# Mutation review of a minibinder for a SnoaL-like protein

The target is a SnoaL-like protein from Microbacterium.

Target sequence: MTASETLARYIAATNTHDFDEVQQLLDASAVYYFGDATCAGLAAVRAYFERTWALIPDEDYGAEDITWVVDAADAAVAVYTYRWSGHIDGQTRSGSGRATNVFHRTDSGWRLVHEHLSAGSAEEAGAGSDGDDICHSDR

Starting binder sequence: MSEEEKRELRSYMERKAEETIALFPPEEKEAVRRRLERKIAKLMARVDIASLEPLKQFFDNFLIVVRAEAQ

Structure prediction before any mutation:
Amino acid sequence: MTASETLARYIAATNTHDFDEVQQLLDASAVYYFGDATCAGLAAVRAYFERTWALIPDEDYGAEDITWVVDAADAAVAVYTYRWSGHIDGQTRSGSGRATNVFHRTDSGWRLVHEHLSAGSAEEAGAGSDGDDICHSDR
Amino acid sequence: MSEEEKRELRSYMERKAEETIALFPPEEKEAVRRRLERKIAKLMARVDIASLEPLKQFFDNFLIVVRAEAQ
């Protein structure tokens, strides 16, 4: 299985709303930078995912415009636009932003070691005064 | 979830499971069937706290994960 196939499988696993599926694709010491939290290791990451799914019970998550900025034998890094939609307290909600996924190849296959989520375009980030900082916390 | 919706969900998942099992070599079919049966049971346990369409979508995404292993 390639890193690209692993990313696709990770997105599908996320949309099962079952962390046991997601965990199969994570390194045991994976670190996530969510917009509102840093989660280090499987227990913290699981808790964050499960809280999010409780808040957005029908969340659908996707990756668009995937670019592999590193594509080596044992390391791969993708950047993409993430998108999500669903309902929070019965109200339709959606969002998007930028994602970086860092993968490392092990004897058992590719594993996600780091995910960084940040705000999307300058239009979504609001008043980006310096023009080169379009980061916005959104998940 | 109504009894009718529960029957629809189970029928949907069972039908999709058989289609997925067909993609695997004969020697793997029983293991894949057990895995799919466990997932169906897990999702059916949620019918009182989740809606029909999200549960179908969760199963569809699980099948993407499983089918990748047939390749």
């Amino acid at each position: 299985m390639t890193a690209s196939e692993t990313l696709a499988r990770y997105i599908a696993a996320t949309n099962t709303h079952d962390f046991d599926e997601v965990q199969q694709l994570l390194d045991a010491s994976a670190v996530y930078y969510f917009g509102d939290a840093t989660c280090a290791g499987l227990a913290a990451v699981r808790a964050y995912f499960e809280r999010t799914w409780a808040l957005i019970p029908d969340e659908d998550y996707g990756a668009e415009d995937i670019t592999w900025v590193v594509d080596a034998a044992d390391a791969a890094v993708a950047v993409y636009t993430y998108r999500w939609s669903g309902h929070i307290d019965g109200q339709t909600r959606s969002g998007s932003g930028r994602a970086t996924n860092v993968f490392h190849r092990t004897d058992s296959g590719w594993r996600l070691v780091h995910e960084h989520l940040s705000a999307g375009s300058a239009e979504e980030a609001g008043a980006g005064s310096d023009g080169d900082d379009i980061c916005h916390s959104d998940r | 979830m109504s009894e009718e919706e529960k029957r629809e969900l189970r029928s949907y998942m069972e039908r999709k499971a058989e289609e997925t099992i067909a993609l695997f070599p004969p020697e793997e079919k029983e293991a894949v069937r057990r895995r799919l049966e466990r997932k169906i049971a897990k999702l059916m346990a949620r019918v009182d706290i989740a809606s029909l369409e999200p549960l179908k979508q969760f199963f569809d995404n699980f099948l993407i994960v499983v089918r990748a292993e047939a390749q």

All structures and binding effects described here are computed predictions, not experimental measurements.

## Step 1: F58R

The starting design is the first baseline. Binder F58, in helix 3, rests against target T16 and H17, where a target helix gives way to a loop. Replacing it with arginine is predicted to be very damaging.

R58 keeps the H17 contact and hydrogen-bonds to the backbone of target N15 and P57, but leaves T16. Other contacts rearrange, with binder N61 and I64 both losing target A12. The new bonds probably cannot make up for the disturbed packing.

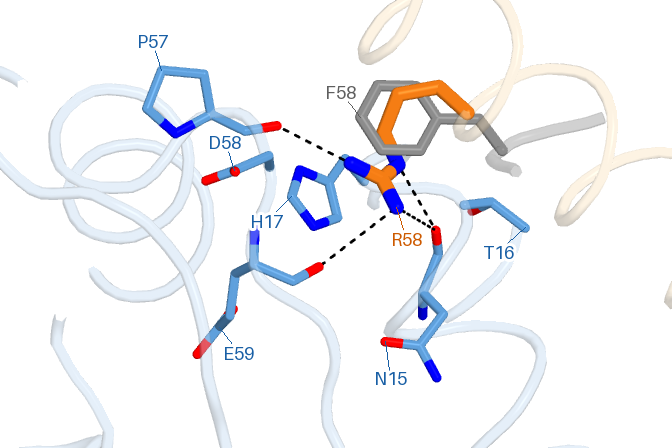
F58R near target T16, H17 and P57, with the old side chain in gray, the new one in orange and target residues in blue. Throughout, dashed lines are the polar contacts of just the one model drawn; a bond that most other predictions lack is treated as absent in the text.

## Step 2: R46K and E69R

Binder R46, in helix 2, only grazes target H17, while E69, in helix 3, forms a salt bridge with target R9. With lysine at 46 and arginine at 69, the design is expected to be a much weaker binder.

K46 remains at the margin, but R69 puts a positive charge beside R9. Turning attraction into repulsion is the likelier cause, although neither mutation is tested alone.

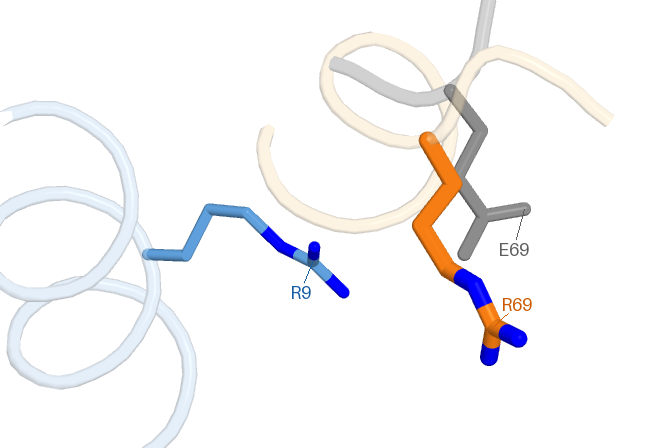
Binder mutation E69R beside target R9.

## Step 3: P54T

Binder P54, in helix 3, lies against D58 in a target loop. Threonine here is predicted to be advantageous, and P54T enters the baseline.

T54 keeps the same contact. Elsewhere, binder R35, which started near the like charge of target R9, gains a salt bridge with target E21. That bridge also appears in both rejected designs above, so it does not ensure a gain. Removing proline's backbone constraint may help the helix settle, but the contacts do not establish this.

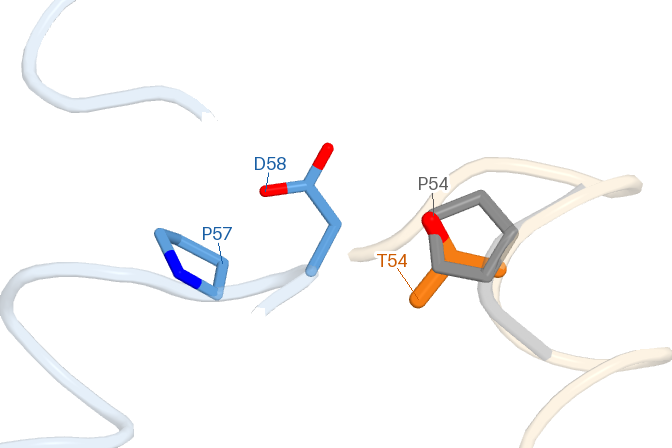
P54T with target P57 and D58.

## Step 4: K39H

Binder K39, in helix 2, makes a salt bridge with D18 in a target loop. A change to histidine is predicted to be tolerated, with no real gain, so the baseline keeps lysine.

H39 packs against D18 without the bridge. Close contact from a ring can apparently stand in for the charge pair.

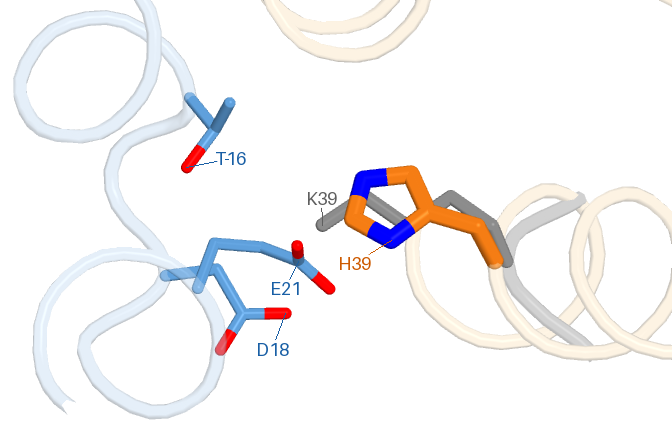
K39H with target T16, D18 and E21.

## Step 5: R35Q

Binder R35, in helix 2, now pairs with E21 on a target helix. The glutamine variant is expected to be a far weaker binder and is set aside.

Q35 finds no lasting contact with the target. Being shorter and neutral, it probably lacks both the reach and the charge to engage E21.

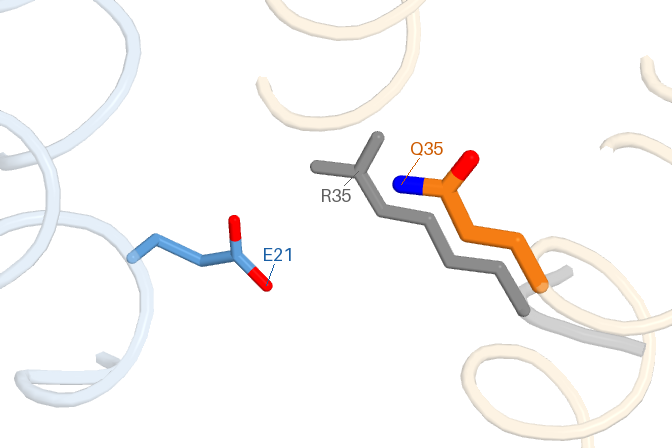
R35Q and target E21.

## Step 6: F58M

This mutation exchanges the ring of binder F58, which covers target T16 and H17, for methionine. The predicted effect is severely damaging, and phenylalanine stays.

M58 touches H17 but not T16, as arginine did. Binder K39 and F62 pick up contacts with T16 without rescuing the design. Hydrophobicity alone seems insufficient at position 58, which may need to span both target residues.

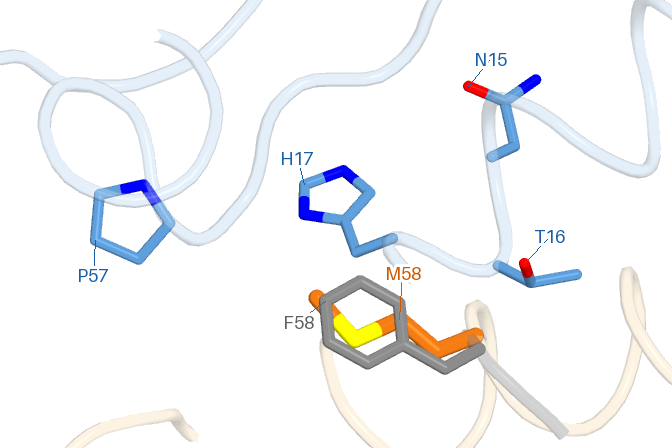
F58M with target N15, T16, H17 and P57.

## Step 7: V65Q

Binder V65, in helix 3, sits against R9, A12 and A13 on a target helix. With glutamine in its place, a much weaker binder is expected, and the mutation is dropped.

Q65 only brushes target R9, Q24 and L25. The salt bridges from binder R35 to target E21 and from binder E69 to target R9 both disappear. The two alanines offer a small nonpolar surface that suits valine, and a longer, polar side chain probably disturbs the fit well beyond its own position.

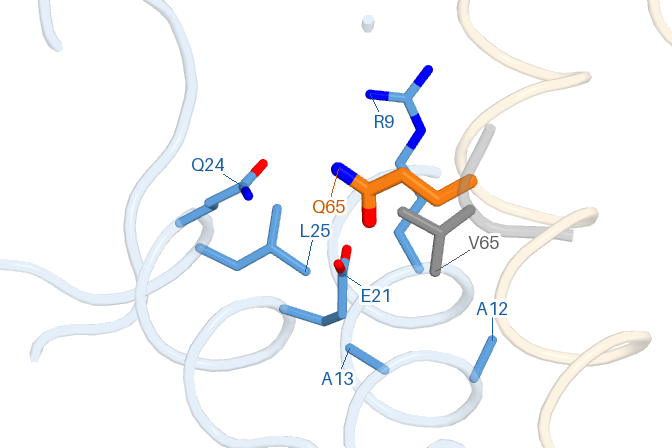
V65Q with target R9, A12, A13, E21, Q24 and L25.

## Step 8: F58M and F62Y

Methionine again replaces binder F58, which contacts target T16 and H17. One turn along helix 3, F62, which leans on target E21, becomes tyrosine. The pair is predicted to be highly damaging and is not kept.

The binder cannot be placed on the target with confidence, so there are no reliable new contacts to interpret. F58M is already costly alone, which leaves the effect of tyrosine unresolved.

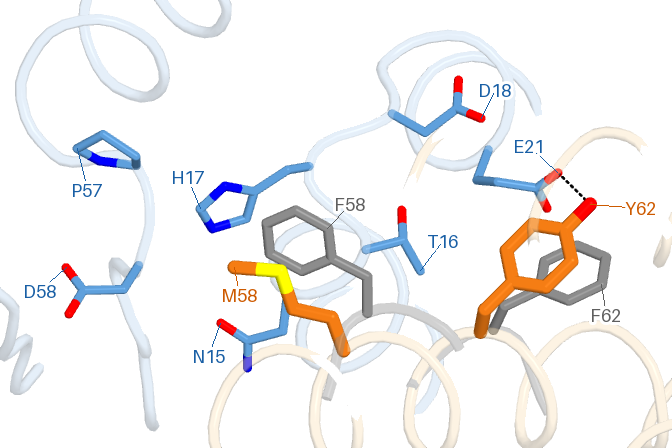
F58M and F62Y with nearby target residues, including T16, H17 and E21.

## Step 9: F62H

Binder F62, lying against target E21, changes to the smaller, polar ring of histidine. The result is expected to be a much weaker binder than the baseline, which stands.

H62 still packs against E21 and adds a hydrogen bond to it. However, E21 changes its salt-bridge partner from binder R35 to K39. Losing the R35 pairing, along with some nonpolar surface, may outweigh the new bond.

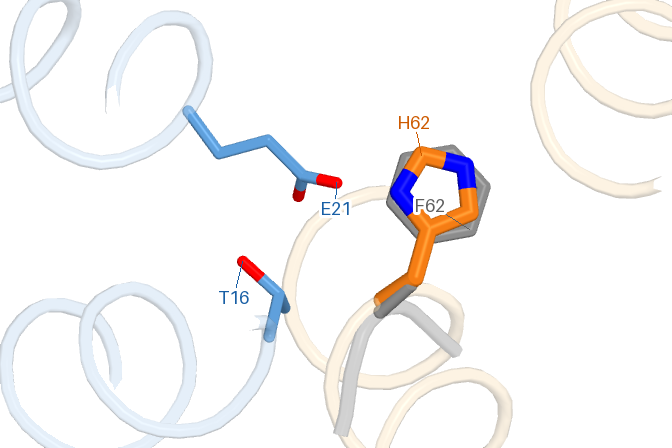
F62H with target T16 and E21.

## Step 10: K42V

Binder K42, in helix 2, forms salt bridges with target D18 and D20. Valine is predicted to be strongly damaging here, so lysine remains.

V42 has no persistent contact with the target. A short, nonpolar side chain probably cannot reach this acidic patch or offer it a polar partner, and a β-branched residue is also less comfortable in a helix.

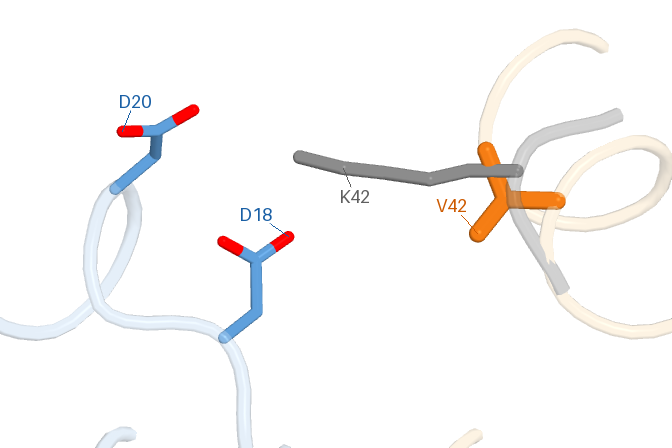
K42V with target D18 and D20.

## Step 11: Q57R

Binder Q57, in helix 3, makes no consistent contact with the target. With arginine there, the design is expected to be a stronger binder, and it becomes the baseline.

R57 packs against D60 on a target strand, forms a salt bridge with it, and hydrogen-bonds to the backbone of target D58. The likely benefit is a new anchor that costs no existing contact. Arginine's long arm and broad guanidinium group can serve a carboxylate and a backbone carbonyl together.

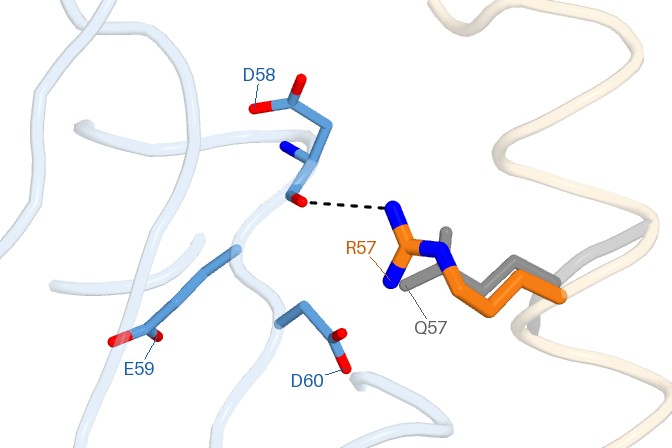
Q57R with target D58, E59 and D60.

## Step 12: K42N and N61M

Asparagine replaces binder K42, the partner of target D18 and D20. Methionine replaces binder N61, which sits in helix 3 against target A12 and N15. Together they are predicted to be very damaging, and neither is retained.

No dependable bound arrangement emerges. Asparagine may be too short for the aspartates, and methionine may crowd the target helix, but their effects cannot be separated.

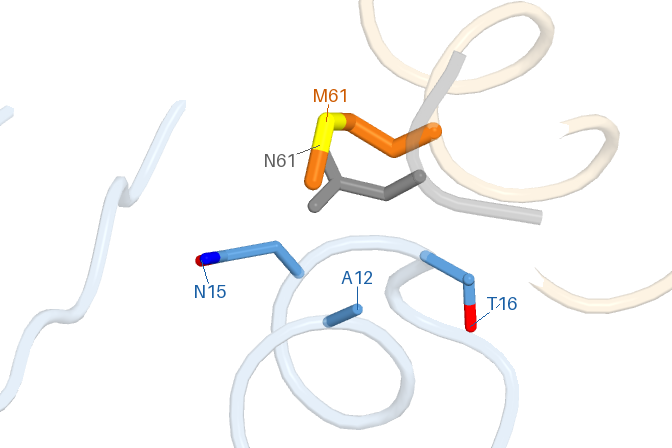
N61M with target A12, N15 and T16.

## Step 13: K39R and R57K

These mutations swap the basic residues at two binder positions: K39, paired with target D18, and R57, which engages target D60 and the D58 backbone. The variant is expected to be a weaker binder, leaving the baseline unchanged.

R39 preserves the D18 bridge and adds a hydrogen bond to the backbone of target T16. K57 loses the arginine's contacts and merely skims target N15. Position 57 is the more plausible source of the loss, suggesting that positive charge alone is not enough there, though the paired change leaves this uncertain.

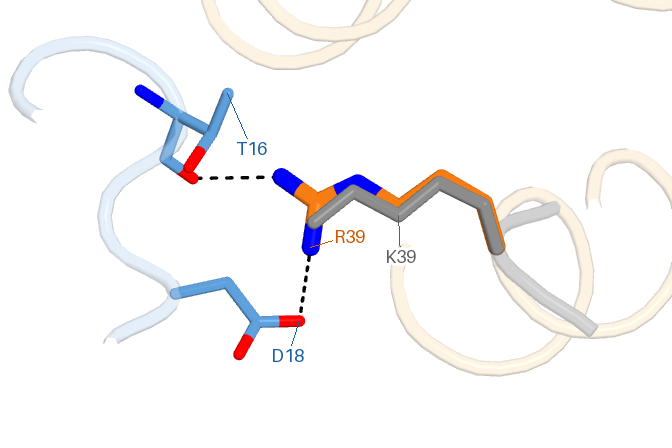
K39R with target T16 and D18.

## Step 14: R57E

Here only binder R57 changes, from the partner of target D58 and D60 to a negatively charged glutamate. The reversal is predicted to be damaging, so arginine is retained.

Like lysine, E57 makes only a glancing contact with target N15. A carboxylate can neither pair with D60 nor donate a hydrogen bond to the backbone. Losing that anchor is the simplest explanation.

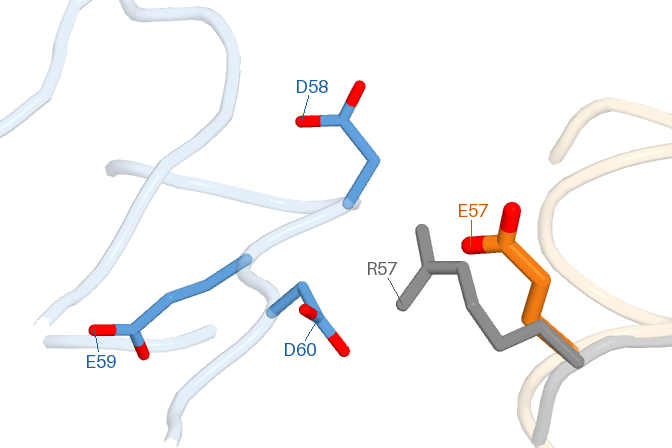
R57E with target D58, E59 and D60.

## Step 15: F58Q

Glutamine takes the place of binder F58 against target T16 and H17. This mutation is predicted to be tolerated, but it offers no clear advantage and is not adopted.

Q58 keeps both packing contacts and hydrogen-bonds to target H17 and the backbone of target P57. Binder K39 also gains a bond to the target T16 backbone. Unlike arginine and methionine, glutamine stays on T16, which suggests that covering both T16 and H17 matters more than being aromatic.

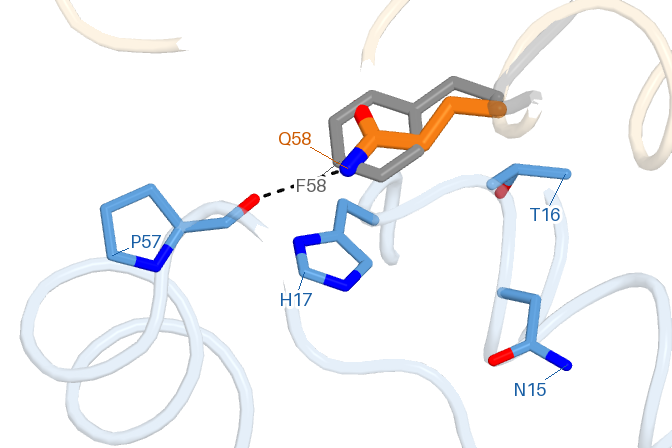
F58Q with target N15, T16, H17 and P57.

## Step 16: K42Q and I64K

Binder K42, which bridges target D18 and D20, becomes glutamine. Binder I64, resting on target A12 from helix 3, becomes lysine. The design is expected to be neither a stronger nor a weaker binder, and the baseline holds.

K64 maintains the A12 contact, presumably through its aliphatic stem. Q42 gives up the salt bridges and scarcely reaches D18, so those bridges are not indispensable in this combination. Glutamine may suit the helix better than valine or asparagine, or K64 may compensate. The contacts do not explain the difference.

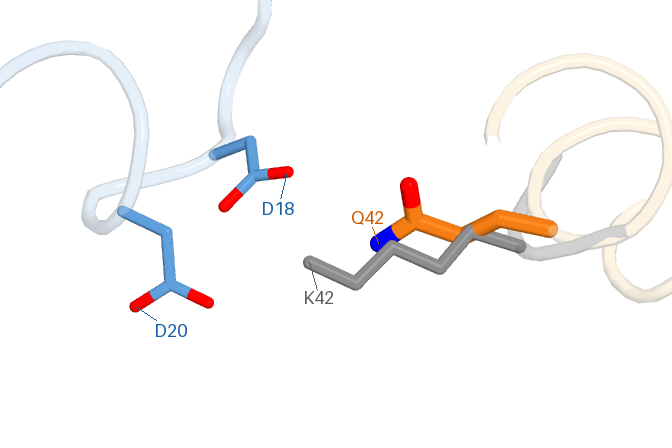
K42Q with target D18 and D20.

## Step 17: K39H

Histidine again replaces binder K39, the salt-bridge partner of target D18, this time in a baseline carrying Q57R. Predictions show it as tolerated, without an improvement that would carry it forward.

As in step 4, H39 packs against D18. The agreement across both backgrounds supports the idea that position 39 does not need a salt bridge.

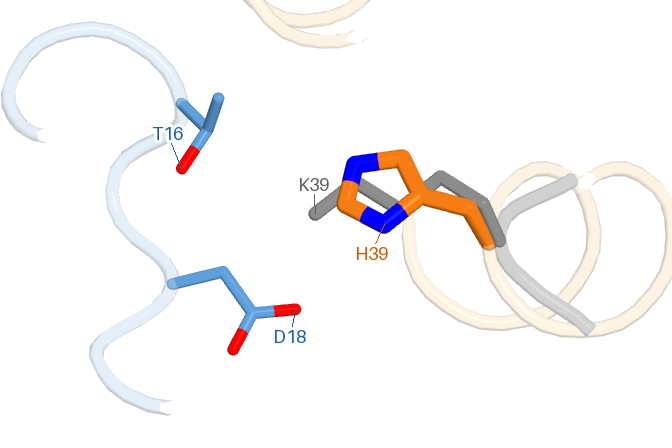
K39H with target T16 and D18.

## Step 18: K39F and A50L

Phenylalanine replaces binder K39, which pairs with target D18. Leucine replaces binder A50, a loop residue with no stable target contact. The combination is predicted to be advantageous, and both mutations join the baseline.

F39 lies against target T16 and D18, while L50 reaches target P57. The ring appears to trade a dispensable charge pair for broader packing, and proline is a natural nonpolar partner for leucine. Either mutation, or both, could supply the gain.

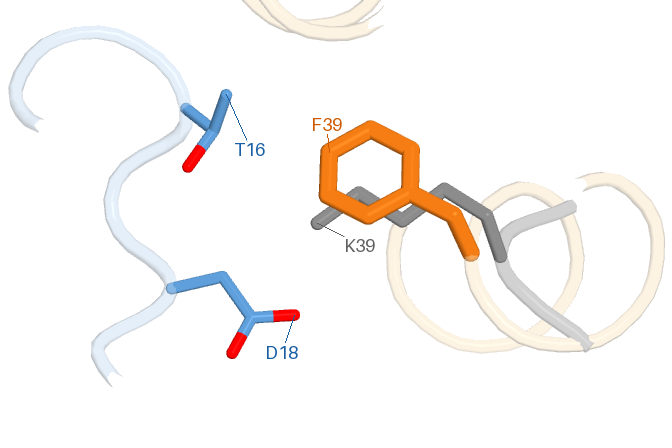
K39F with target T16 and D18.

## The final design

The best design carries K39F, A50L, P54T and Q57R. It is expected to be a much stronger binder than the starting design, and its interface is modelled with confidence.

Final binder sequence: MSEEEKRELRSYMERKAEETIALFPPEEKEAVRRRLERFIAKLMARVDILSLETLKRFFDNFLIVVRAEAQ

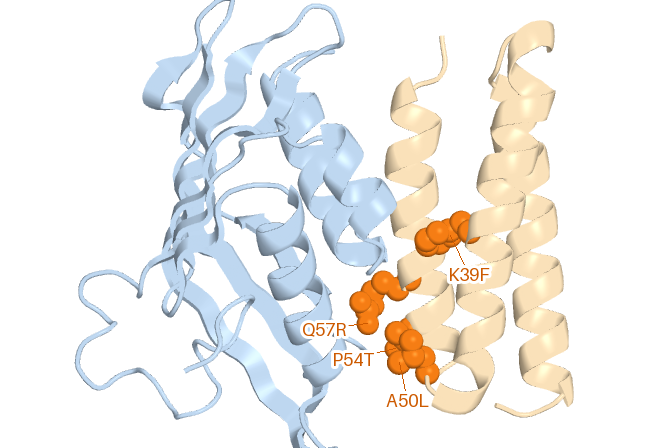
The final complex, with the target in pale blue, the binder in pale orange and side chains that differ from the start as orange spheres.

## What this target wants from a binder

The predictions favor close packing by binder helix 3 along the target surface from A12 to E21. Position 65 suits a compact nonpolar residue over target A12 and A13. Position 58 suits phenylalanine or glutamine, covering target T16 and H17, and position 62 favors phenylalanine over histidine against target E21. Binder N61 and I64 complete the packing on target A12, with lysine tolerated at 64 alongside K42Q.

Around this patch, the predictions favor arginine at binder 35 for target E21, arginine at 57 for target D60 and the D58 backbone, and glutamate at 69 for target R9. Lysine at 42 suits target D18 and D20, although glutamine is tolerated together with I64K. Threonine is preferred to proline at 54, and phenylalanine at 39 with leucine at 50 is favored as a pair, packing on target T16, D18 and P57.

The changes to avoid, on these predictions, are a positive charge facing target R9, a long polar residue at binder 65, valine at 42, replacements at 58 that slip off target T16, and loss of either arginine at 35 or 57. An added hydrogen bond is a poor trade when it disrupts the surrounding packing or charge pairs.